# Substitutions in a nanobody against a Microbotryum HIT domain protein

The target, a HIT domain-containing protein from Microbotryum (possibly one domain of it): MASSQNATSSYPKPSPSKPSPSSGHRTSSASSVSGDAGKSSEPDRIEMEEGCTFCEIRDRVQRAARVYEDEHVMAFLDILPIREGHLLVVPKAHYARVSQLPSLLSSHLGSVLPLLSRSLAKALKNPDFNIVSNTGYAQIVHHVHFHIVPAPNLNLNSSSSTNTSTNANRTGWASLVGREELDESEGEALARKIRECVHEELAKEKEGRGKGKGKGISKL

The starting nanobody, numbered sequentially rather than by an antibody scheme: QVQLQESGGGLVQSGGSLRLSCAASRNDIIIYSWGWYRQAPGNQRELVASIGRYGVTIYVDSVKGRFTISRDIAENTVYLQMNSLNPEDTAVYYCKGFGPEKGEPYEYWGKGTQVTVSS

Co-folded model of the target and the binder:
Amino acid sequence: MASSQNATSSYPKPSPSKPSPSSGHRTSSASSVSGDAGKSSEPDRIEMEEGCTFCEIRDRVQRAARVYEDEHVMAFLDILPIREGHLLVVPKAHYARVSQLPSLLSSHLGSVLPLLSRSLAKALKNPDFNIVSNTGYAQIVHHVHFHIVPAPNLNLNSSSSTNTSTNANRTGWASLVGREELDESEGEALARKIRECVHEELAKEKEGRGKGKGKGISKL
Amino acid sequence: QVQLQESGGGLVQSGGSLRLSCAASRNDIIIYSWGWYRQAPGNQRELVASIGRYGVTIYVDSVKGRFTISRDIAENTVYLQMNSLNPEDTAVYYCKGFGPEKGEPYEYWGKGTQVTVSS
Repeated sequence: MASSQNATSSYPKPSPSKPSPSSGHRTSSASSVSGDAGKSSEPDRIEMEEGCTFCEIRDRVQRAARVYEDEHVMAFLDILPIREGHLLVVPKAHYARVSQLPSLLSSHLGSVLPLLSRSLAKALKNPDFNIVSNTGYAQIVHHVHFHIVPAPNLNLNSSSSTNTSTNANRTGWASLVGREELDESEGEALARKIRECVHEELAKEKEGRGKGKGKGISKL
Repeated sequence: QVQLQESGGGLVQSGGSLRLSCAASRNDIIIYSWGWYRQAPGNQRELVASIGRYGVTIYVDSVKGRFTISRDIAENTVYLQMNSLNPEDTAVYYCKGFGPEKGEPYEYWGKGTQVTVSS
């Protein structure tokens, strides 16, 4: 699938070098390791891992402004953000559709979303956001990903230019029209700010768990 | 400097059990998720089991029901209980952790411990 305009405009094309033995290993994904050579008669045009932008980011073939990584999940800034701080939260294993995710991987992804949401809200001083995952409809990169998109700043008596805010909500989640590419330098600075907030949230979690002697189980 | 150190490997008869441990050298760092990997001779290193921040575990199919990953947050330690071992489990086992270093994601790897299952 060539492509999604999103993939071509969101992230630079890799060189056509192919590191054939990749020393990176993919997390074990049944779809990426199954020999589709034989038995599957399904067309694989949208399930192929080769050429997938997010797999290339996982494998360090393509750069990204990264804010989080663990054994199964990575997160980085969208390079065509709807609004400042637009994050993508992505399983390392290649699955094209959310409905195909194994249950335990889905649970792990779900556990990462609140951490990243708190961190992003703190970094931007904006508690409000949407979380969206497109499957098929408006899905440009056919590798599962969750968007975390900060809400527009409704306190707009500022002189910052809001006239360019033909905001993406009017064009819907299906469109890249009107988005500007994230400047690489500004993106890295923002990613660093978010990473610092991720570190702070992880430190709070460790302190709370290390003090687990009858400390108030939160009423929630 | 953070170092991970595995222990508990060795030689065991088929059907036997071993418990691997892996500890970080410091308790003042955050390791927020852990994994065990293994590498048999001539093969690539593969994930065996992982445990995330909230205790969600993921296992490769060949070890489900036989291996159990667990952790002790206060001691910065991860464990792999391996039961019903068979010769195909023979490998060097590595622990891996993710923790921020100065606000960036960072992988930590142990040096590995040999597990040999004799038939």

The site combined the target's Y68–H72 strand and loop, including acidic E69, D70 and E71, with helical stretches at L104–L115 and R195–R209. The binder's CDR1 lay against target Y68, L202 and K206, CDR2 reached from H72 to R209, and CDR3 covered the acidic stretch, R195 and H199. All structures and binding changes were computed, not measured in the lab. Each mutant was made from the best design so far, the incumbent, and compared with it.

## G103→T

G103 in CDR3 only grazed target R195 and E196. Threonine was predicted to be neutral and was not kept. It gained a backbone hydrogen bond to R195 while binder E104 stopped packing there, perhaps an even trade.

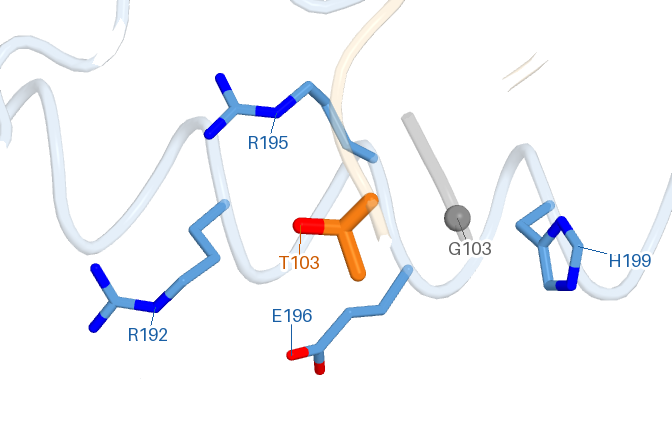
G103→T near target R195 and E196, with the old side chain gray, the new one orange and target residues blue. In every panel, a dashed line is a polar contact in that particular model; some don't hold up in repeat predictions, and the text doesn't count them.

## N27→Q, S33→V and I58→D

In CDR1, N27 made a backbone hydrogen bond to target K206 and S33 brushed D70 and E71; in CDR2, I58 rested on target H72 and L104. By the model, this mutant was far less likely to bind. It could not be placed reliably. A charge beside L104 may have been costly, though no substitution was tested alone.

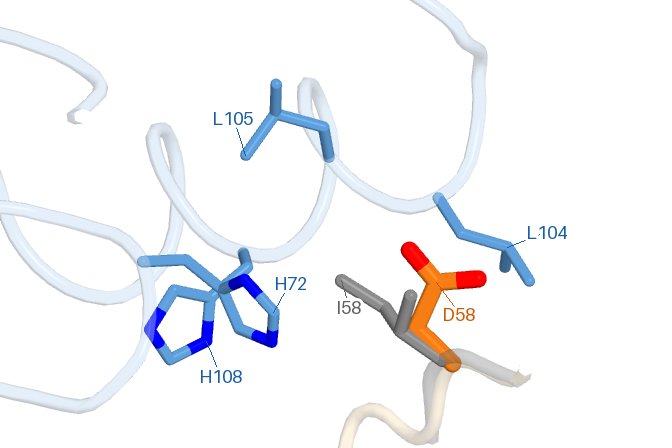
I58→D beside target H72, L104 and H108.

## D28→N, G35→R and T57→D

Binder D28, G35 and T57 lightly touched target K206, E71 and L104, respectively. Together the substitutions were predicted to be strongly deleterious, leaving no dependable pose. Such faint contacts explain little, although arginine may not have fitted in glycine's space.

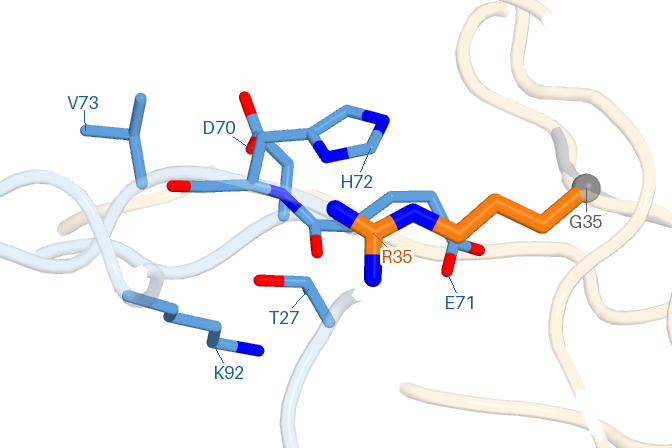
G35→R near target D70, E71 and H72.

## S33→D

Binder S33 sat at the edge of target D70 and E71. Aspartate alone made binding much less likely, by the model. No clear pose emerged, plausibly because the new carboxylate was repelled by those two acids.

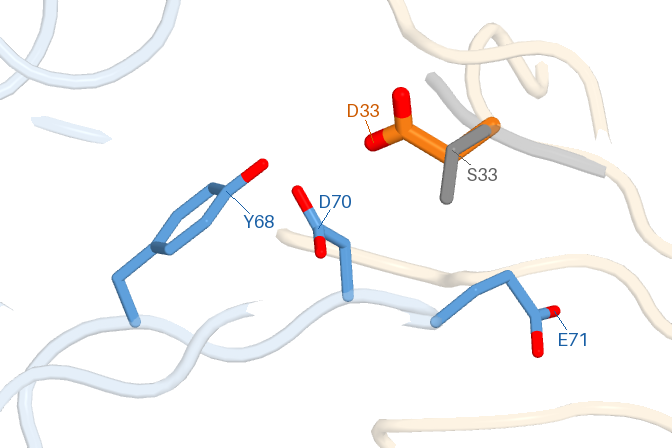
S33→D with target Y68, D70 and E71.

## Y32→A, F98→Q and G103→Y

Y32 in CDR1 lay against target Y68 and L202 and hydrogen-bonded to the E69 backbone. In CDR3, F98 covered target E69–E71 and G103 skimmed R195 and E196. The prediction was strongly deleterious, with the binder's placement uncertain. Losing two interface rings was a likely cause, but the added bulk at 103 could also have mattered.

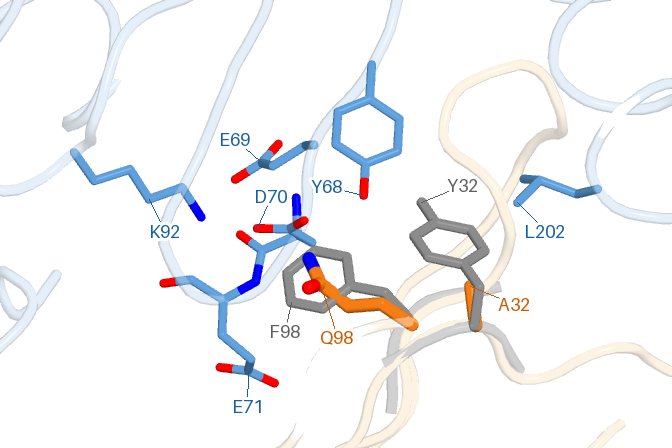
F98→Q and Y32→A among target Y68–E71 and L202.

## Y54→D

Y54 in CDR2 contacted target S111 and R209 and hydrogen-bonded to E205. The mutant was more likely to bind, by the model, and became the incumbent. In a shifted pose, D54 hydrogen-bonded to target H108 and S111, binder R53 gained a bond to S111, and binder V56 met target L104. A short hydrogen-bond acceptor apparently suited this polar patch of helix.

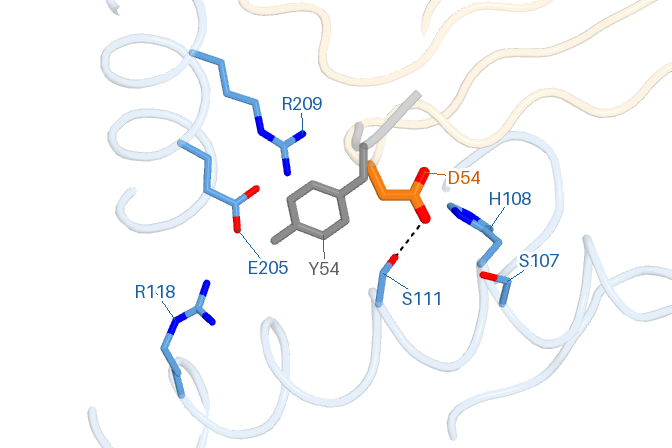
Y54→D with target H108, S111, E205 and R209.

## Y32→R, F98→M and E104→V

Binder Y32 spanned target Y68 and L202, binder F98 covered the acidic stretch, and binder E104 now formed a salt bridge with target R195. Modelled binding became far less likely, with no reliable pose. Flexible side chains may have replaced the flat rings poorly, though the loss of the acid could have contributed.

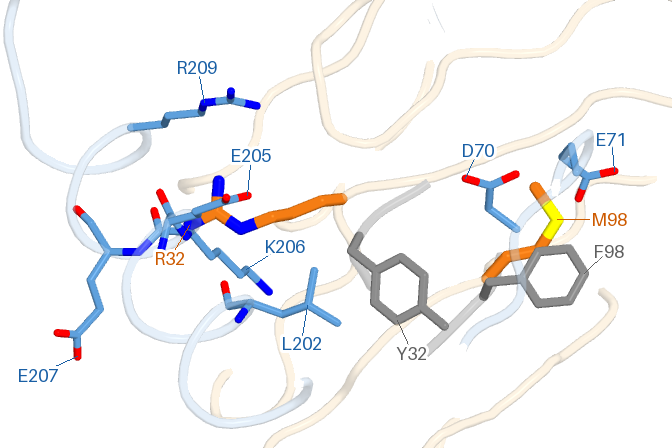
F98→M and Y32→R with target D70, E71, L202 and E205.

## P100→L

P100 in CDR3 rested against target H199. Leucine was predicted to be highly deleterious and gave no settled pose. The contacts did not show why; its shape may have fitted this loop conformation badly.

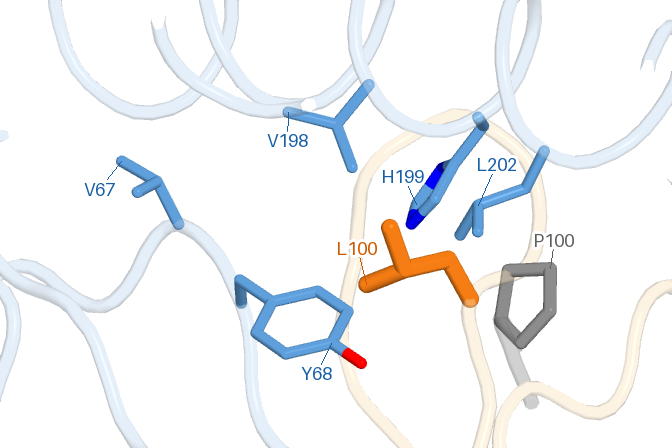
P100→L near target V198, H199 and L202.

## Y32→K and G55→N

Binder Y32 touched target Y68, E69 and L202, whereas G55 in CDR2 had no consistent partner. By the model, the pair left the nanobody much less likely to bind, and its position was unresolved. All three mutants lacking Y32 had fared badly, suggesting that its ring and hydrogen bond mattered, though each carried other substitutions.

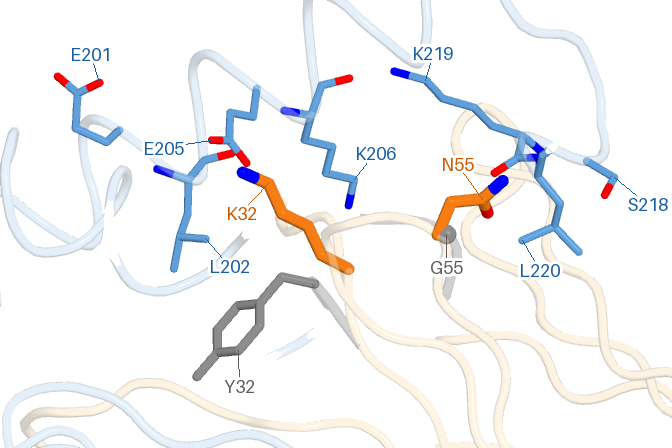
Y32→K and G55→N with target L202, E205 and K206.

## F98→R and Y106→E

In CDR3, F98 lay across target E69–E71, and Y106 made no lasting contact. A strongly deleterious effect was predicted, without a credible pose. Arginine's charge complemented the acidic stretch but may not have compensated for the ring; alternatively, replacing Y106 may have unsettled the loop.

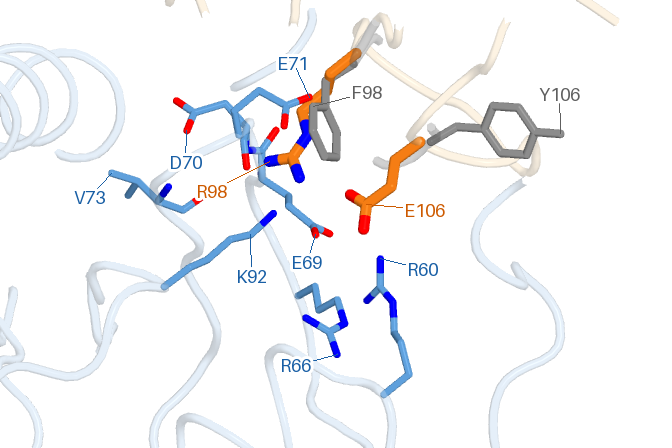
F98→R and Y106→E with target R60, E69–E71 and K92.

## G52→D, R53→L and P105→V

In CDR2, G52 grazed target H108, while R53 hydrogen-bonded to S111 and R209, touched L115 and paired with E205. P105 in CDR3 contacted target Y68, E69 and R195. This mutant was far less likely to bind, by the model, and had no trustworthy pose. Crowding at 52 or the loss of arginine's polar contacts could have been responsible, but the effects were inseparable.

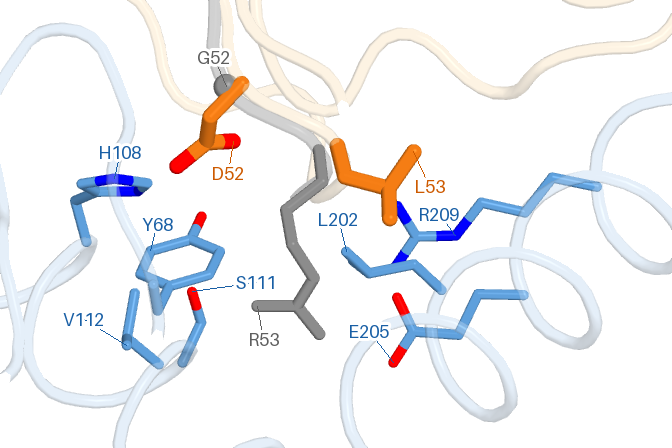
R53→L and G52→D among target H108, S111 and E205.

## V56→I and P105→I

Binder V56 leaned on target L104, and binder P105 on target Y68, E69 and R195. The two isoleucines were predicted to be strongly beneficial and were carried forward. As the pose shifted, I56 reached target L104, S107 and H108, and I105 lay along R66, V67, Y68 and R195; binder D54 stopped packing against H108. Broader nonpolar contact probably helped, though neither substitution could be credited alone.

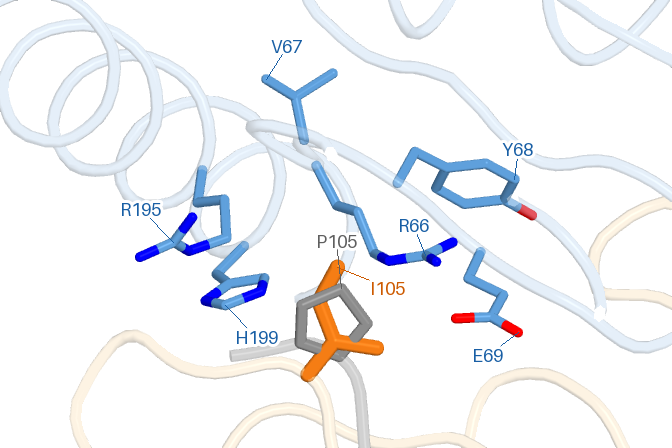
P105→I beside target R66, V67, Y68 and R195.

## P100→N

Binder P100 still rested on target H199. Asparagine left binding about as likely, by the model, so the incumbent stayed. In an adjusted pose, N100 kept that packing and added hydrogen bonds involving backbone atoms with target R195 and H199. Proline thus seemed dispensable here, while the new bonds may only have repaid the cost of shedding water.

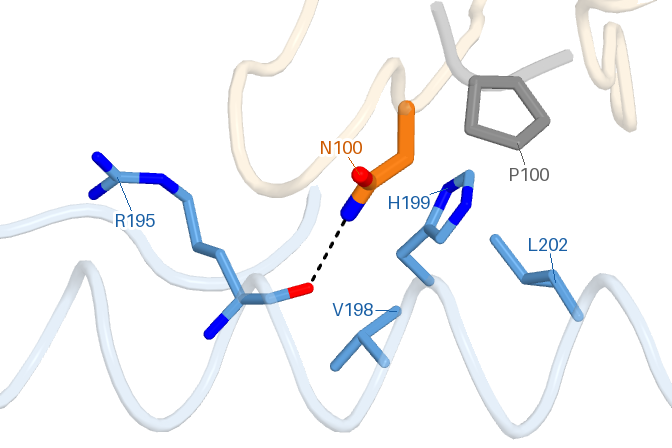
P100→N near target R195, V198 and H199.

## K96→N and I105→Y

In CDR3, K96 formed a salt bridge with target E71, and I105 contacted R66–Y68 and R195. The combination was predicted to be severely deleterious, and no convincing pose remained. The lost charge pair, an oversized ring at 105, or both might explain it.

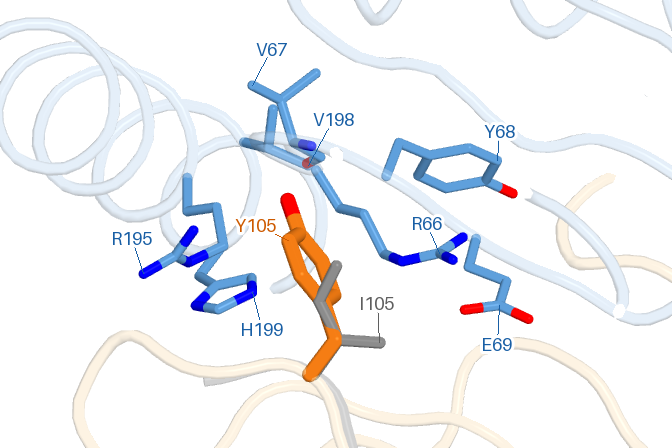
I105→Y with target R66–E69 and R195.

## R53→F, F98→Y and P100→I

Binder R53 paired with target E205 and touched L115, but sat near positively charged R118. Binder F98 covered target E69–E71, and binder P100 met H199. Predicted to be beneficial, this mutant became the incumbent.

The pose moved, and F53 nestled among target Y68, H108, S111, V112, L115, L202 and E205. Y98 added a hydrogen bond to target K92, and I100 contacted V198 as well as H199. Binder E107 gained a salt bridge to target R60 and binder D54 a backbone hydrogen bond to R209, while binder I29 and I56 lost their contacts with K206 and L104, respectively. A ring plausibly suited the partly hydrophobic pocket and relieved repulsion from R118, although its contribution was not isolated.

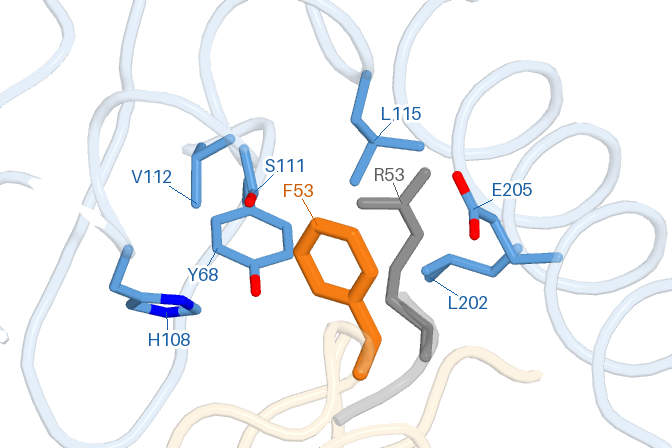
R53→F among target Y68, V112, L115 and L202.

## F53→H, T57→A and Y98→F

Binder F53 filled that pocket, T57 brushed target L104, and Y98 hydrogen-bonded to target K92. The predicted effect was neutral, and the incumbent stood. H53 touched fewer residues but hydrogen-bonded to target S111 and E205, possibly offsetting the lost packing. F98 still covered the acidic stretch without bonding to K92, suggesting that the ring mattered more than the hydroxyl.

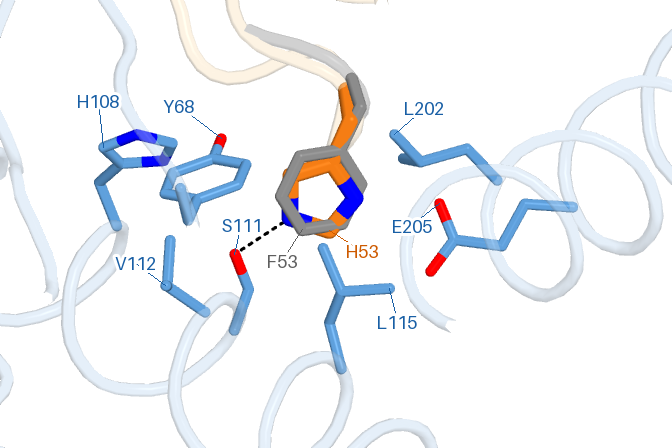
F53→H among target S111, L115, L202 and E205.

## The design with R53→F, Y54→D, V56→I, F98→Y, P100→I and P105→I

The best design overall: QVQLQESGGGLVQSGGSLRLSCAASRNDIIIYSWGWYRQAPGNQRELVASIGFDGITIYVDSVKGRFTISRDIAENTVYLQMNSLNPEDTAVYYCKGYGIEKGEIYEYWGKGTQVTVSS

By the model, it was far more likely to bind than the starting nanobody, and its interface was predicted with confidence.

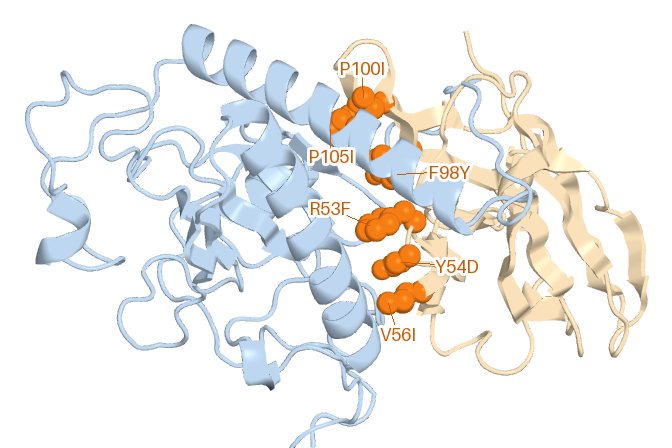
The final complex, with the target pale blue, the binder pale orange and side chains that differ from the start as orange spheres.

## What the target wanted from a binder

Around target Y68–E71, the predictions favored aromatic rings at binder positions 32 and 98, with K96 pairing with target E71. In CDR2 they favored phenylalanine or histidine at 53 for the pocket by target L115 and L202, aspartate at 54 for H108 and S111, and isoleucines at 56 and 58. In CDR3, isoleucine at 105 suited the target's R66–Y68 segment, while 100 accepted proline, asparagine or isoleucine. Only Y54→D showed a predicted benefit on its own; the other gains came in combinations.

The clearest things to avoid were aspartate at binder 33, beside the target's acids, and leucine at 100, at least in the loop that still held P105. With less certainty about the individual causes, the predictions also disfavored removing the rings at 32 and 98, losing K96, or putting charged side chains at 35, 52 or 58.